The target is a ricin B lectin domain-containing protein from the fungus Suillus, and the sequence here may be one domain of it. Proteins with this fold often bind sugars.

Target sequence: MARVKNQHTYTLRNCKGGTAMHLSGDDNYSISGFRPYDGSNQAWIFQQRDCDQNGWFIKSSRSGKYLGIEGNPKNGALVVVVSKPFKWDVKDSNVNGAKGVRILVYGTNFSLDLDYGKSANHTKIILWESGNNANQIWAPTERVSIKDQHTYSLKNCRRGTAVDLSGNDSYSIIGFTPYDGPNQGVIYHSVADRLCVD

The site is a polar, charged surface built from strands and the loops between them. Its strands carry the target's acidic D89, D113 and E129, its basic K91 and R102, and the aromatic W128. The loops add the target's K16, D115 and Y116, a G107-T108-N109 stretch, and a run of small and polar residues from S130 to N133. A binder therefore meets charges of both signs, many exposed backbone groups and only a few aromatic surfaces.

The binder is a nanobody of 120 residues. Both chains are numbered sequentially from their first residue, so the binder's positions may not match standard antibody numbering.

Starting binder: EVQLVESGGGLVQAGGSLRLSCAASGFTFSDWDKTWYRQAPGKEREWVAAILTDGSTQYADSVKGRFTISRDNSKNTVYLQMNSLKPEDTAVYYCNVNRNDDDFPRERYWGQGTQVTVSS

Backbone model:
């Protein structure tokens, strides 16, 4: 059973090298290990589709593109982002006490592999046949984010009052006693690059 | 010296079956994962099937339900049973053993290959 949940976002830290799976800001294409930080380049959205309950799609929070590969699955194939959904198998794994997930190309034994488990920034992430080495195990840490097109209530932390659309003029914003009604429902609409999940 | 010797290849009609064998020596057979690859003319070598040290198996989608990988640790031999063969299965089939842990990082050995030809 996979540790990750559908439509949840994670940072993926390599259990040997300690770096995070990182989309390069320079080319918006290359995937490498990079020191962990709270940026969208290291935030990965895990998605399952109803017709494909055993497969996962892994999308960059930064670019909206999917984790995939160059060419056919083989040892040394580069891991990159691609425009079309690319299917992965995600399995709970424990390699030499390193607990996390193994992420394989669906239908194969090729795992996401931090090259030799090196901790240096820009260490490439490639496919390699699954083995007993923690450089192929990734520890997910969930990221919480404010989701586009979701409704939230906003409350003043000091007073406990909610943000309220005034019933008097349907225009003014006031503080009011919390209640479950449309005057206190706020739909958050994010624009690109205005809100980072950190 | 590590040696992997494939056998069992040949010419077979579509719909037929073949059983490939790979006899191994020169290493602790049970400690290594066993894998079959294939390479058609003019194409890159592709992964076909694996049997891991714990006995679990995995197959490429193109061969699932038709091919079965197995091993006999007492004979240091890995097998590939190929059923319902199609012309697109025509390739040189390679036996591979691999181990990837702290003691043996990315160690692998290849056999010489055995030709499989499936006629229509």
């Amino acid at each position: 059973m996979a540790r990750v949940k559908n439509q949840h976002t994670y940072t993926l830290r390599n259990c040997k090298g300690g770096t995070a799976m990182h989309l390069s800001g320079d080319d918006n294409y290359s995937i490498s290990g990079f020191r962990p930080y709270d940026g969208s380049n290291q935030a990965w959205i895990f998605q399952q589709r109803d017709c494909d309950q055993n497969g996962w799609f892994i999308k960059s929070s930064r670019s909206g593109k999917y984790l995939g590969i160059e060419g056919n699955p083989k040892n040394g194939a580069l891991v990159v982002v691609v425009s079309k959904p690319f299917k992965w198998d995600v399995k709970d794994s424990n390699v030499n006490g390193a607990k996390g997930v193994r992420i394989l190309v669906y239908g194969t034994n090729f795992s996401l592999d931090l090259d030799y488990g090196k901790s240096a920034n820009h260490t490439k992430i490639i496919l390699w046949e699954s083995g007993n080495n923690a450089n192929q195990i990734w520890a997910p840490t969930e990221r919480v984010s404010i989701k586009d097109q979701h409704t939230y209530s906003l409350k003043n932390c000091r007073r406990g009052t909610a943000v309220d659309l005034s019933g008097n003029d349907s225009y003014s914003i006031i503080g009011f006693t919390p209640y479950d009604g449309p005057n206190q429902g706020v739909i958050y609409h994010s624009v690109a690059d205005r809100l980072c999940v950190d | 010296e590590v040696q992997l010797v494939e056998s069992g290849g040949g010419l077979v009609q579509a719909g037929g079956s073949l059983r490939l064998s790979c006899a191994a020596s020169g290493f602790t057979f049970s400690d290594w994962d066993k894998t079959w690859y294939r390479q058609a003319p003019g194409k890159e070598r592709e992964w076909v099937a694996a049997i891991l040290t714990d006995g679990s198996t995995q197959y490429a989608d193109s061969v699932k339900g038709r091919f079965t990988i197995s091993r006999d640790n007492s004979k240091n031999t890995v097998y590939l049973q190929m059923n319902s063969l199609k012309p697109e299965d025509t390739a040189v089939y390679y036996c591979n053993v691999n181990r990837n842990d702290d003691d043996f990082p990315r160690e692998r050995y290849w056999g010489q290959g055995t030709q499989v030809t499936v006629s229509s």

In the starting model, three charged CDR3 residues of the binder form salt bridges: D102 with the target's K16, R106 with D113 and D115, and R108 with E129. The binder's N100, also in CDR3, hydrogen-bonds to N133 and pairs backbone to backbone with N132. Framework residues Y37 and W47 contact E129 and the T108-F110 stretch, while Q58 in CDR2 lies against N109. All structures and all changes in binding described here are computed predictions; none has been tested in the lab.

Each candidate below changes the working design, which is the best one so far by predicted affinity.

### Candidate 1: Y59L and N100H

This candidate carries two mutations in the binder, Y59L in CDR2 and N100H in CDR3. Predicted affinity is lower, and the working design stays as it is. Before the change, Y59 only grazes the target's G107, while N100 holds its hydrogen bond to N133 and its backbone pairing with N132. The model finds no reliable placement for the new binder, so there are no new contacts to compare. Histidine is bulkier than asparagine and may fit less well among these loop residues, but the pair doesn't show which mutation does the harm.

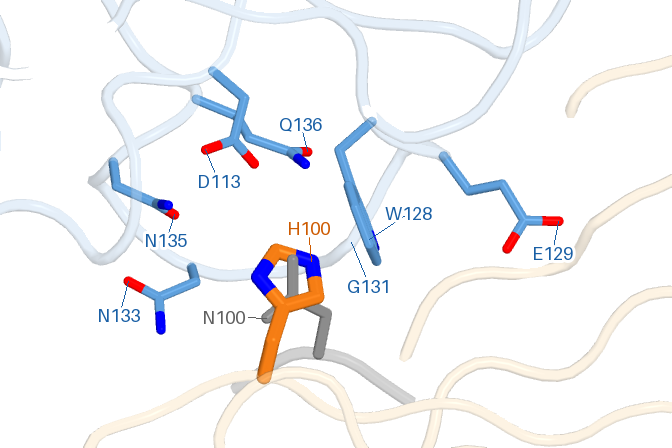
The N100H mutation, with the old side chain in gray, the new one in orange, and target residues D113, W128, E129, G131, N133, N135 and Q136 in blue. Dashes in these pictures mark polar contacts in a single prediction; the text counts only contacts that most of the models share.

### Candidate 2: N100H and R108S

Here N100H returns, joined by R108S, also in CDR3. Predicted affinity is much lower, so neither mutation is kept. In the working design, R108 forms a salt bridge with the target's E129, and N100 makes the contacts already described. Again the model can't place the binder with confidence. Serine has no charge with which to answer E129, which is a likely part of the loss, though N100H may contribute too.

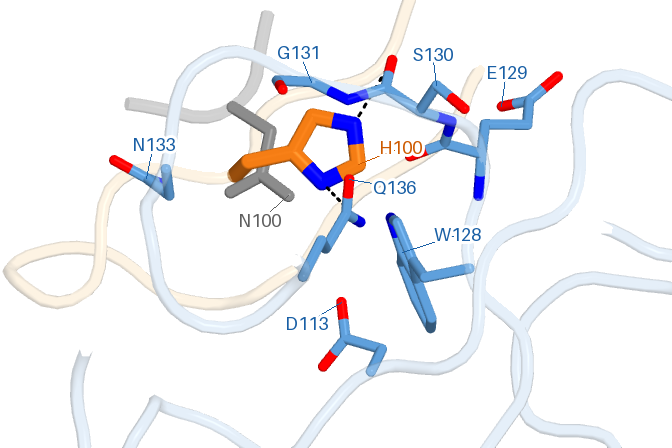
The N100H mutation beside target residues D113, W128, E129, S130, G131, N133 and Q136.

### Candidate 3: T53I and Q58R

Both mutations are in CDR2: T53I and Q58R. Predicted affinity is higher, and both are carried forward. Position 53 has no steady contact with the target before or after. At position 58, glutamine lies against the target's N109; arginine covers both T108 and N109, and its side chain hydrogen-bonds to the backbone of T108. There are costs, since R58 sits near the like-charged K91, Y37 no longer packs on E129, and W47 loses its hydrogen bond to N109. Arginine's longer, more polar side chain probably helps it reach this loop, although the two mutations are not separated.

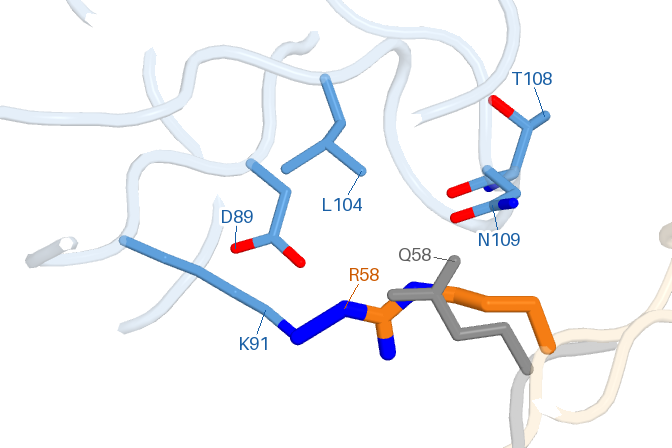
The Q58R mutation beside target residues D89, K91, L104, T108 and N109.

### Candidate 4: L52Y and I53V

Two neighboring CDR2 residues change, L52Y and I53V. The result is higher predicted affinity, and the working design takes on both. L52 makes only slight contact with the target's N109, whereas Y52 hydrogen-bonds to N109 and packs against R102. V53 now rests on N132, where I53 had no lasting contact. The binder also shifts on the surface: D33 meets G131, W47 meets G107 and R58 lies along K91, while W47 leaves F110 and N100 loses its backbone pairing with N132. Tyrosine offers both an aromatic ring and a polar hydroxyl, which plausibly suits a site with R102 and N109 side by side, but the shared change prevents assigning the gain to it alone.

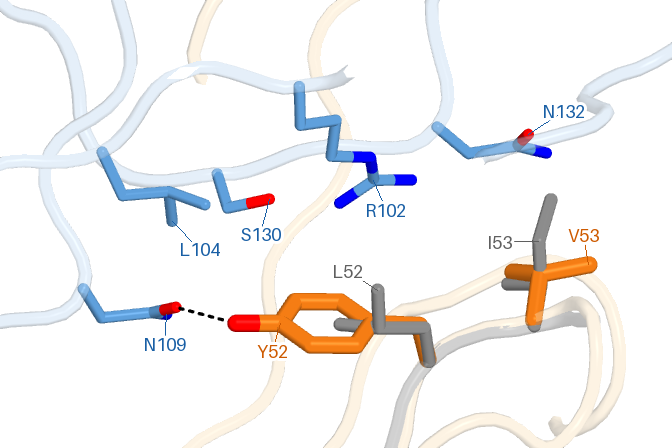
The L52Y and I53V mutations beside target residues R102, L104, N109, S130 and N132, with the old binder laid onto the new pose.

### Candidate 5: D33S

A single CDR1 mutation, D33S, gives higher predicted affinity and joins the working design. This is instructive, because D33 forms a salt bridge with the target's R102 and packs on G131, while S33 only skims S130, G131 and N132. The new contacts lie elsewhere: Y52 packs on S130, and the side chains of D54 and N98 hydrogen-bond to the backbones of N94 and S130. One reading is that the smaller, uncharged serine lets its neighbors settle closer, which would more than repay the lost salt bridge.

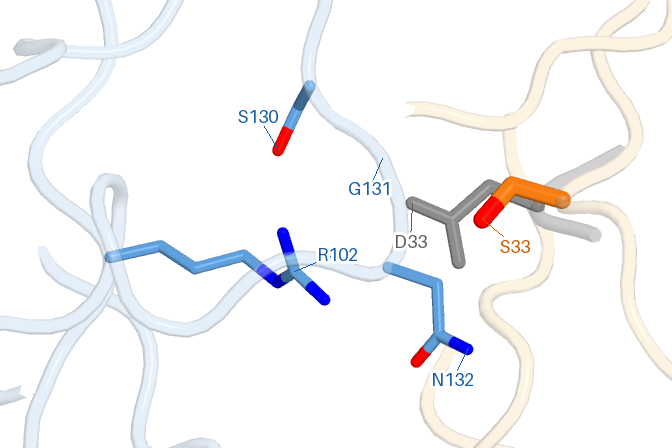
The D33S mutation beside target residues R102, S130, G131 and N132.

### Candidate 6: Y52M

This candidate tests Y52M alone. Predicted affinity is much lower, and Y52 stays. The tyrosine packs on the target's R102 and S130 and hydrogen-bonds to N109; methionine keeps only light contact with N109 and S130. The effect spreads, as W47 leaves G107, V53 leaves N132, D54 loses the backbone of N94, and R58 again sits close to the like-charged K91. Methionine is flexible and greasy, with neither ring nor hydroxyl, so it probably can't replace what tyrosine does here.

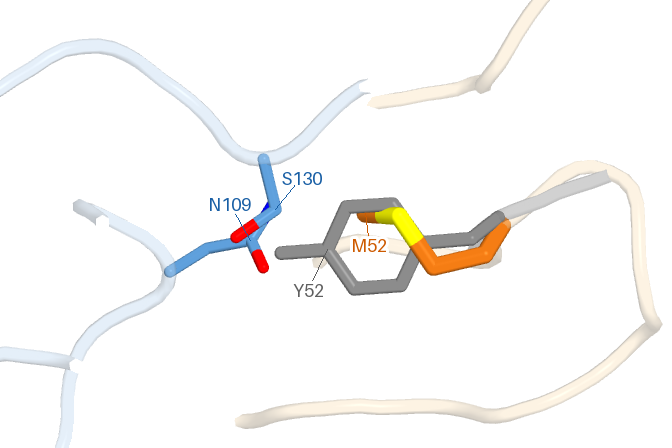
The Y52M mutation beside target residues N109 and S130, with the old binder laid onto the new pose.

### Candidate 7: Y52N and R108Y

Y52N in CDR2 is paired with R108Y in CDR3. With both in place, predicted affinity is much lower, and the working design is unchanged. N52 keeps the hydrogen bond to the target's N109 but loses the packing on R102 and S130. At position 108, the arginine by now only brushes N75, and the tyrosine packs on W128. The pose shifts, bringing S33 to the backbone of S130 and T35 to E129, but W47 leaves G107, D54 loses the backbone of N94, and the backbone of T57 loses K91. The small polar side chain at 52 probably leaves too little surface in contact, though R108Y may share the blame.

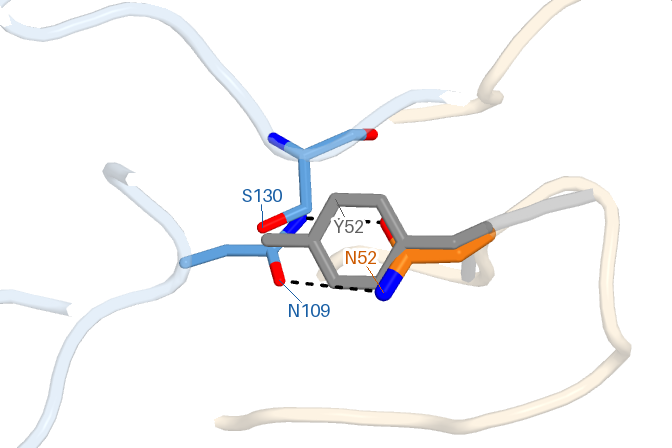
The Y52N mutation beside target residues N109 and S130, with the old binder laid onto the new pose.

### Candidate 8: S33Y and N98T

The mutations are S33Y in CDR1 and N98T in CDR3. Predicted affinity is much lower, and both are dropped. S33 lies lightly over the target's S130, G131 and N132, while N98 packs on E129 and its side chain hydrogen-bonds to the backbone of S130. The new binder has no trustworthy placement. A tyrosine is far larger than serine and may crowd this close-fitting spot, but the role of N98T remains open.

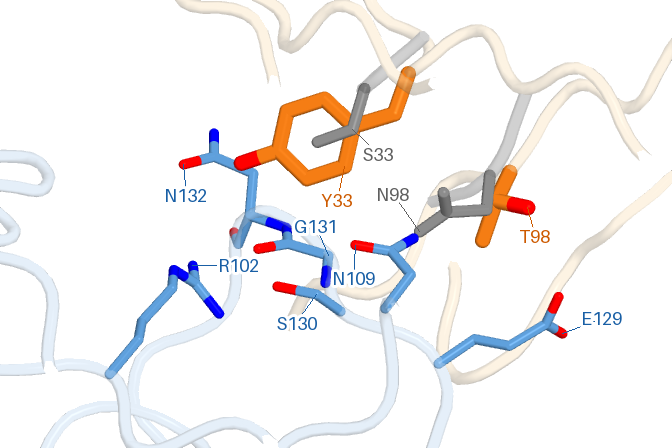
The S33Y and N98T mutations beside target residues R102, N109, E129, S130, G131 and N132.

### Candidate 9: R106Y

With the lone CDR3 mutation R106Y, predicted affinity is lower, so the arginine is retained. R106 forms salt bridges with the target's D113 and D115 and packs on Y116 and W128. Y106 keeps the packing, adds contact with D113, and hydrogen-bonds to D113 and to the backbone of Y116. What it cannot supply is positive charge, and that is the likeliest reason for the drop beside two acidic residues.

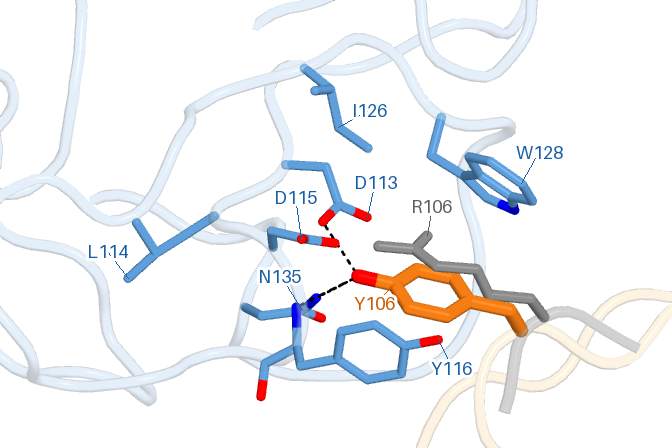
The R106Y mutation beside target residues D113, L114, D115, Y116, I126, W128 and N135.

### Candidate 10: Y52F and R108V

Y52F removes only the hydroxyl at position 52, and R108V accompanies it in CDR3. Predicted affinity is much lower, leaving the working design as before. F52 still packs on the target's R102 and S130 but loses the hydrogen bond to N109. V108 touches N75 and W128 only faintly. T35 and R58 each gain a hydrogen bond to N109, and N98 gains one to the backbone of E129, while R58 gives up its packing on D89. The missing hydroxyl may matter, yet so may the missing charge at 108.

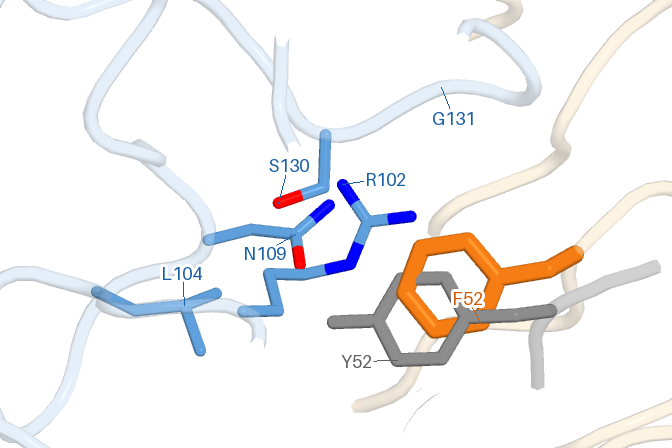
The Y52F mutation beside target residues R102, L104, N109, S130 and G131.

### Candidate 11: D54W

One CDR2 mutation, D54W, leaves predicted affinity much lower, and D54 is kept. The aspartate's side chain hydrogen-bonds to the backbone of the target's N94. The tryptophan instead packs on R102, G131 and N132. Y52 is drawn off R102 and onto N109, W47 leaves G107, and the backbone of T57 loses K91, though N100 gains a hydrogen bond to N133. The large ring seems to take over the surface that Y52 uses, so its own new contacts bring no net benefit.

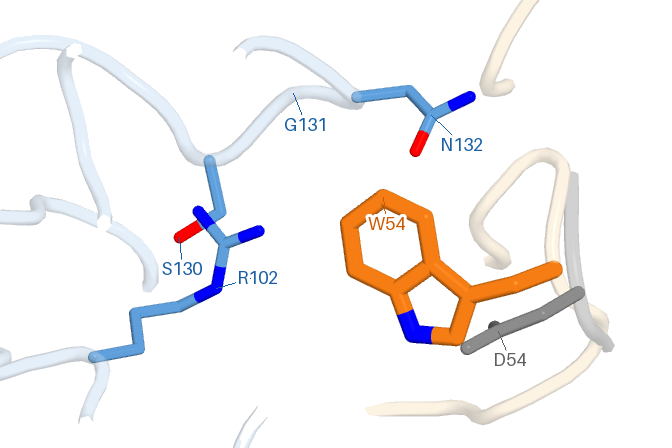
The D54W mutation beside target residues R102, S130, G131 and N132, with the old binder laid onto the new pose.

### Candidate 12: S56D and R58N

Two CDR2 mutations come together, S56D and R58N. Predicted affinity is much lower, and neither enters the working design. R58 now does a great deal: it forms a salt bridge with the target's D89, packs on D89, K91 and L104, and reaches the backbone of T108. N58 retains only the packing on K91. S56 merely grazes K91, and D56 merely grazes D92. Nearby, the backbone of T57 loses K91 and D61 loses Y106. The short, neutral asparagine probably cannot span the contacts that arginine makes, though S56D also places a negative charge near the acidic D92.

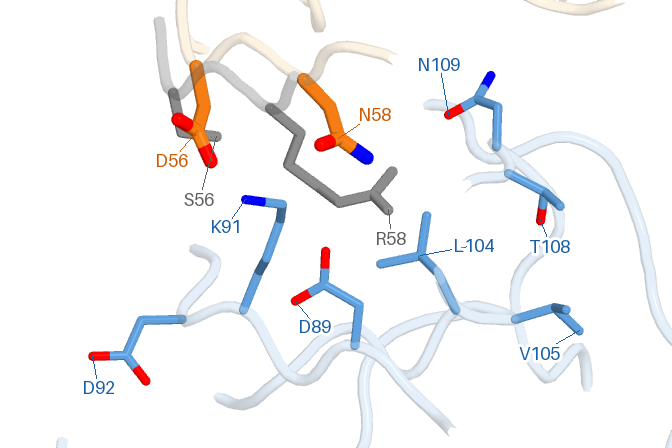
The S56D and R58N mutations beside target residues D89, K91, D92, L104, V105, T108 and N109.

### Candidate 13: T35N and D54L

T35N in CDR1 and D54L in CDR2 are tried as a pair. Predicted affinity is much lower, and the working design keeps T35 and D54. T35 sits lightly against the target's N109 and E129, and D54 bonds to the backbone of N94. The model offers no dependable pose for the pair. Leucine has no polar group to replace the aspartate's hydrogen bond, a plausible cause, but T35N can't be excluded.

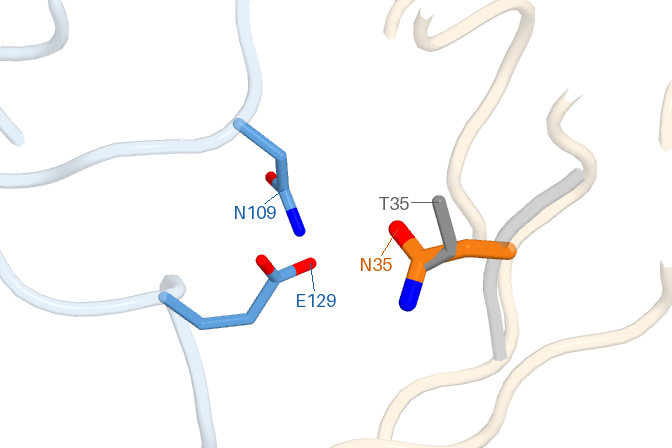
The T35N mutation beside target residues N109 and E129, with the variant laid onto the earlier design's pose.

### Candidate 14: R58K

R58K is a conservative swap on paper, one positive side chain for another. Even so, predicted affinity is much lower, and R58 remains. The arginine holds D89 by a salt bridge, packs on D89, K91 and L104 of the target, and bonds to the backbone of T108. With lysine, no clear binding pose emerges. Lysine lacks arginine's broad, flat head group, so it probably can't serve so many partners at once; charge alone appears insufficient.

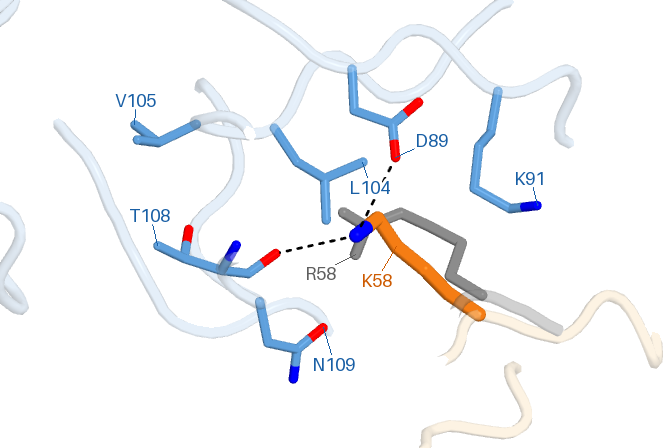
The R58K mutation beside target residues D89, K91, L104, V105, T108 and N109.

### Candidate 15: N98K

The CDR3 mutation N98K, on its own, makes predicted affinity much lower, and N98 is retained for now. N98 packs on the target's E129 and hydrogen-bonds to the backbone of S130. K98 forms a salt bridge with D26 instead, in a different pose. The long, positively charged side chain may favor that other arrangement, and one new salt bridge does not make up for leaving the original one.

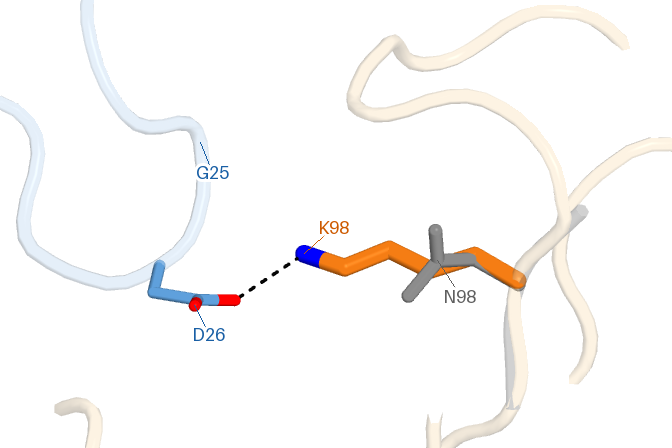
The N98K mutation beside target residues G25 and D26, with the old binder laid onto the new pose.

### Candidate 16: N98D

N98D changes the same position to an acidic residue. Predicted affinity is higher, and the mutation is carried forward. The direct contacts don't readily explain it: D98 only skims the target's G131 and N132, losing the packing on E129 and the bond to the backbone of S130, and Y52 no longer packs on S130. The one listed gain is R108, which now packs on E129. Moving position 98 off E129 may make room for that arginine, but this is a tentative reading.

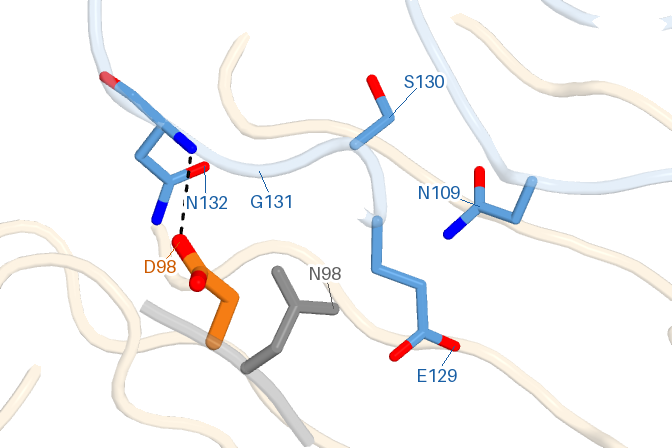
The N98D mutation beside target residues N109, E129, S130, G131 and N132.

### Candidate 17: D54S and D102N

D54S in CDR2 is combined with D102N in CDR3. Predicted affinity is much lower, and both aspartates stay. D54 packs on the target's N94 and bonds to its backbone, while D102 forms a salt bridge with K16. The altered binder can't be placed with confidence. Asparagine is nearly the same size as aspartate but neutral, so losing the charge opposite K16 is a reasonable suspect, with D54S as another.

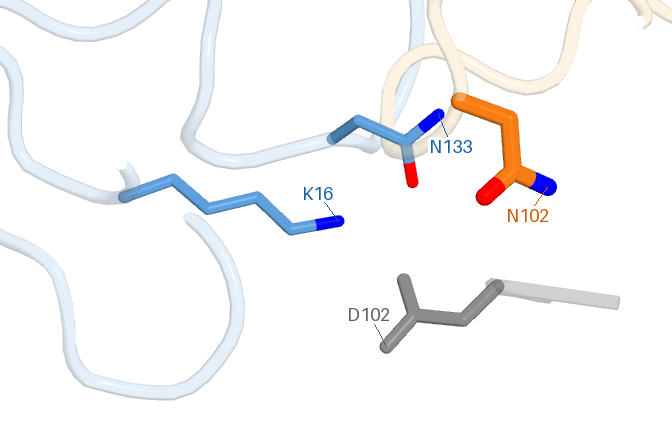
The D102N mutation beside target residues K16 and N133, with the variant laid onto the earlier design's pose.

### Candidate 18: Y52S

In this candidate Y52S stands alone, and predicted affinity is much lower. The working design keeps its tyrosine, which packs on the target's R102 and hydrogen-bonds to N109. No settled pose appears with serine. Serine has a hydroxyl but no ring and little reach, so it probably can't touch both partners.

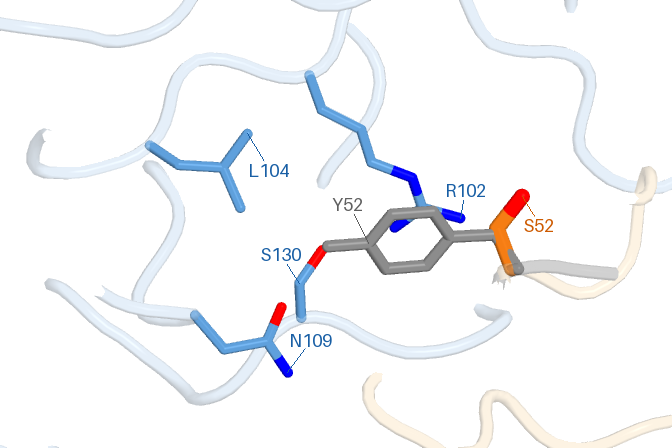
The Y52S mutation beside target residues R102, L104, N109 and S130, with the variant laid onto the earlier design's pose.

### The final design

The best design overall is the one that emerges from candidate 16. It differs from the start by D33S, L52Y, T53V, Q58R and N98D, and its predicted affinity is far higher than the starting binder's.

Final binder: EVQLVESGGGLVQAGGSLRLSCAASGFTFSDWSKTWYRQAPGKEREWVAAIYVDGSTRYADSVKGRFTISRDNSKNTVYLQMNSLKPEDTAVYYCNVDRNDDDFPRERYWGQGTQVTVSS

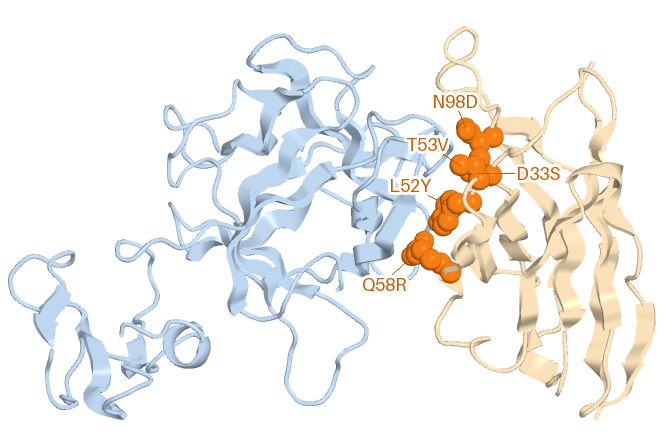
The whole final complex, with the target in pale blue, the binder in pale orange, and the side chains that differ from the start as orange spheres.

### What this target wants from a binder

The predictions favor a binder that matches the site's charges and fills its few packing surfaces with side chains that can also hydrogen-bond. Position 52 is the clearest case. Tyrosine packs on the target's R102 and bonds to N109, while methionine and serine, each tested alone, are much worse. Asparagine and phenylalanine also fare badly, but only alongside changes at R108.

Position 58 favors arginine, which links D89, K91, L104 and the backbone of T108. Lysine alone is much worse, so a positive charge is not enough. Position 54 favors aspartate, bonded to the backbone of N94. Tryptophan alone is much worse there, and leucine and serine fail in company with other mutations.

In CDR3, R106 should keep its positive charge to face D113 and D115, since tyrosine lowers predicted affinity even while preserving much of the packing. R108 forms a salt bridge with E129 in the final model, and all three replacements tried there come with lower predicted affinity, though never in isolation. D102 opposite K16 also looks worth keeping, on the evidence of one paired test. N100H appears in two poor pairs, which is a caution rather than a verdict.

Where the binder passes close to S130, G131 and N132, the predictions favor restraint. Serine at 33 does better than aspartate despite giving up a salt bridge, and tyrosine there does badly in a pair. At 98, aspartate is preferred over asparagine and lysine is much worse, although the contacts only partly show why. The framework residues Y37 and W47 also touch the target throughout much of this work, but no mutation tests them.

The things to avoid, then, are greasy or undersized replacements for Y52, loss of charge at R106, lysine in place of R58, and bulk at position 54 that competes with Y52. A new contact is no guarantee either: several candidates gain packing or a salt bridge and still have lower predicted affinity, because the contacts they give up appear to matter more.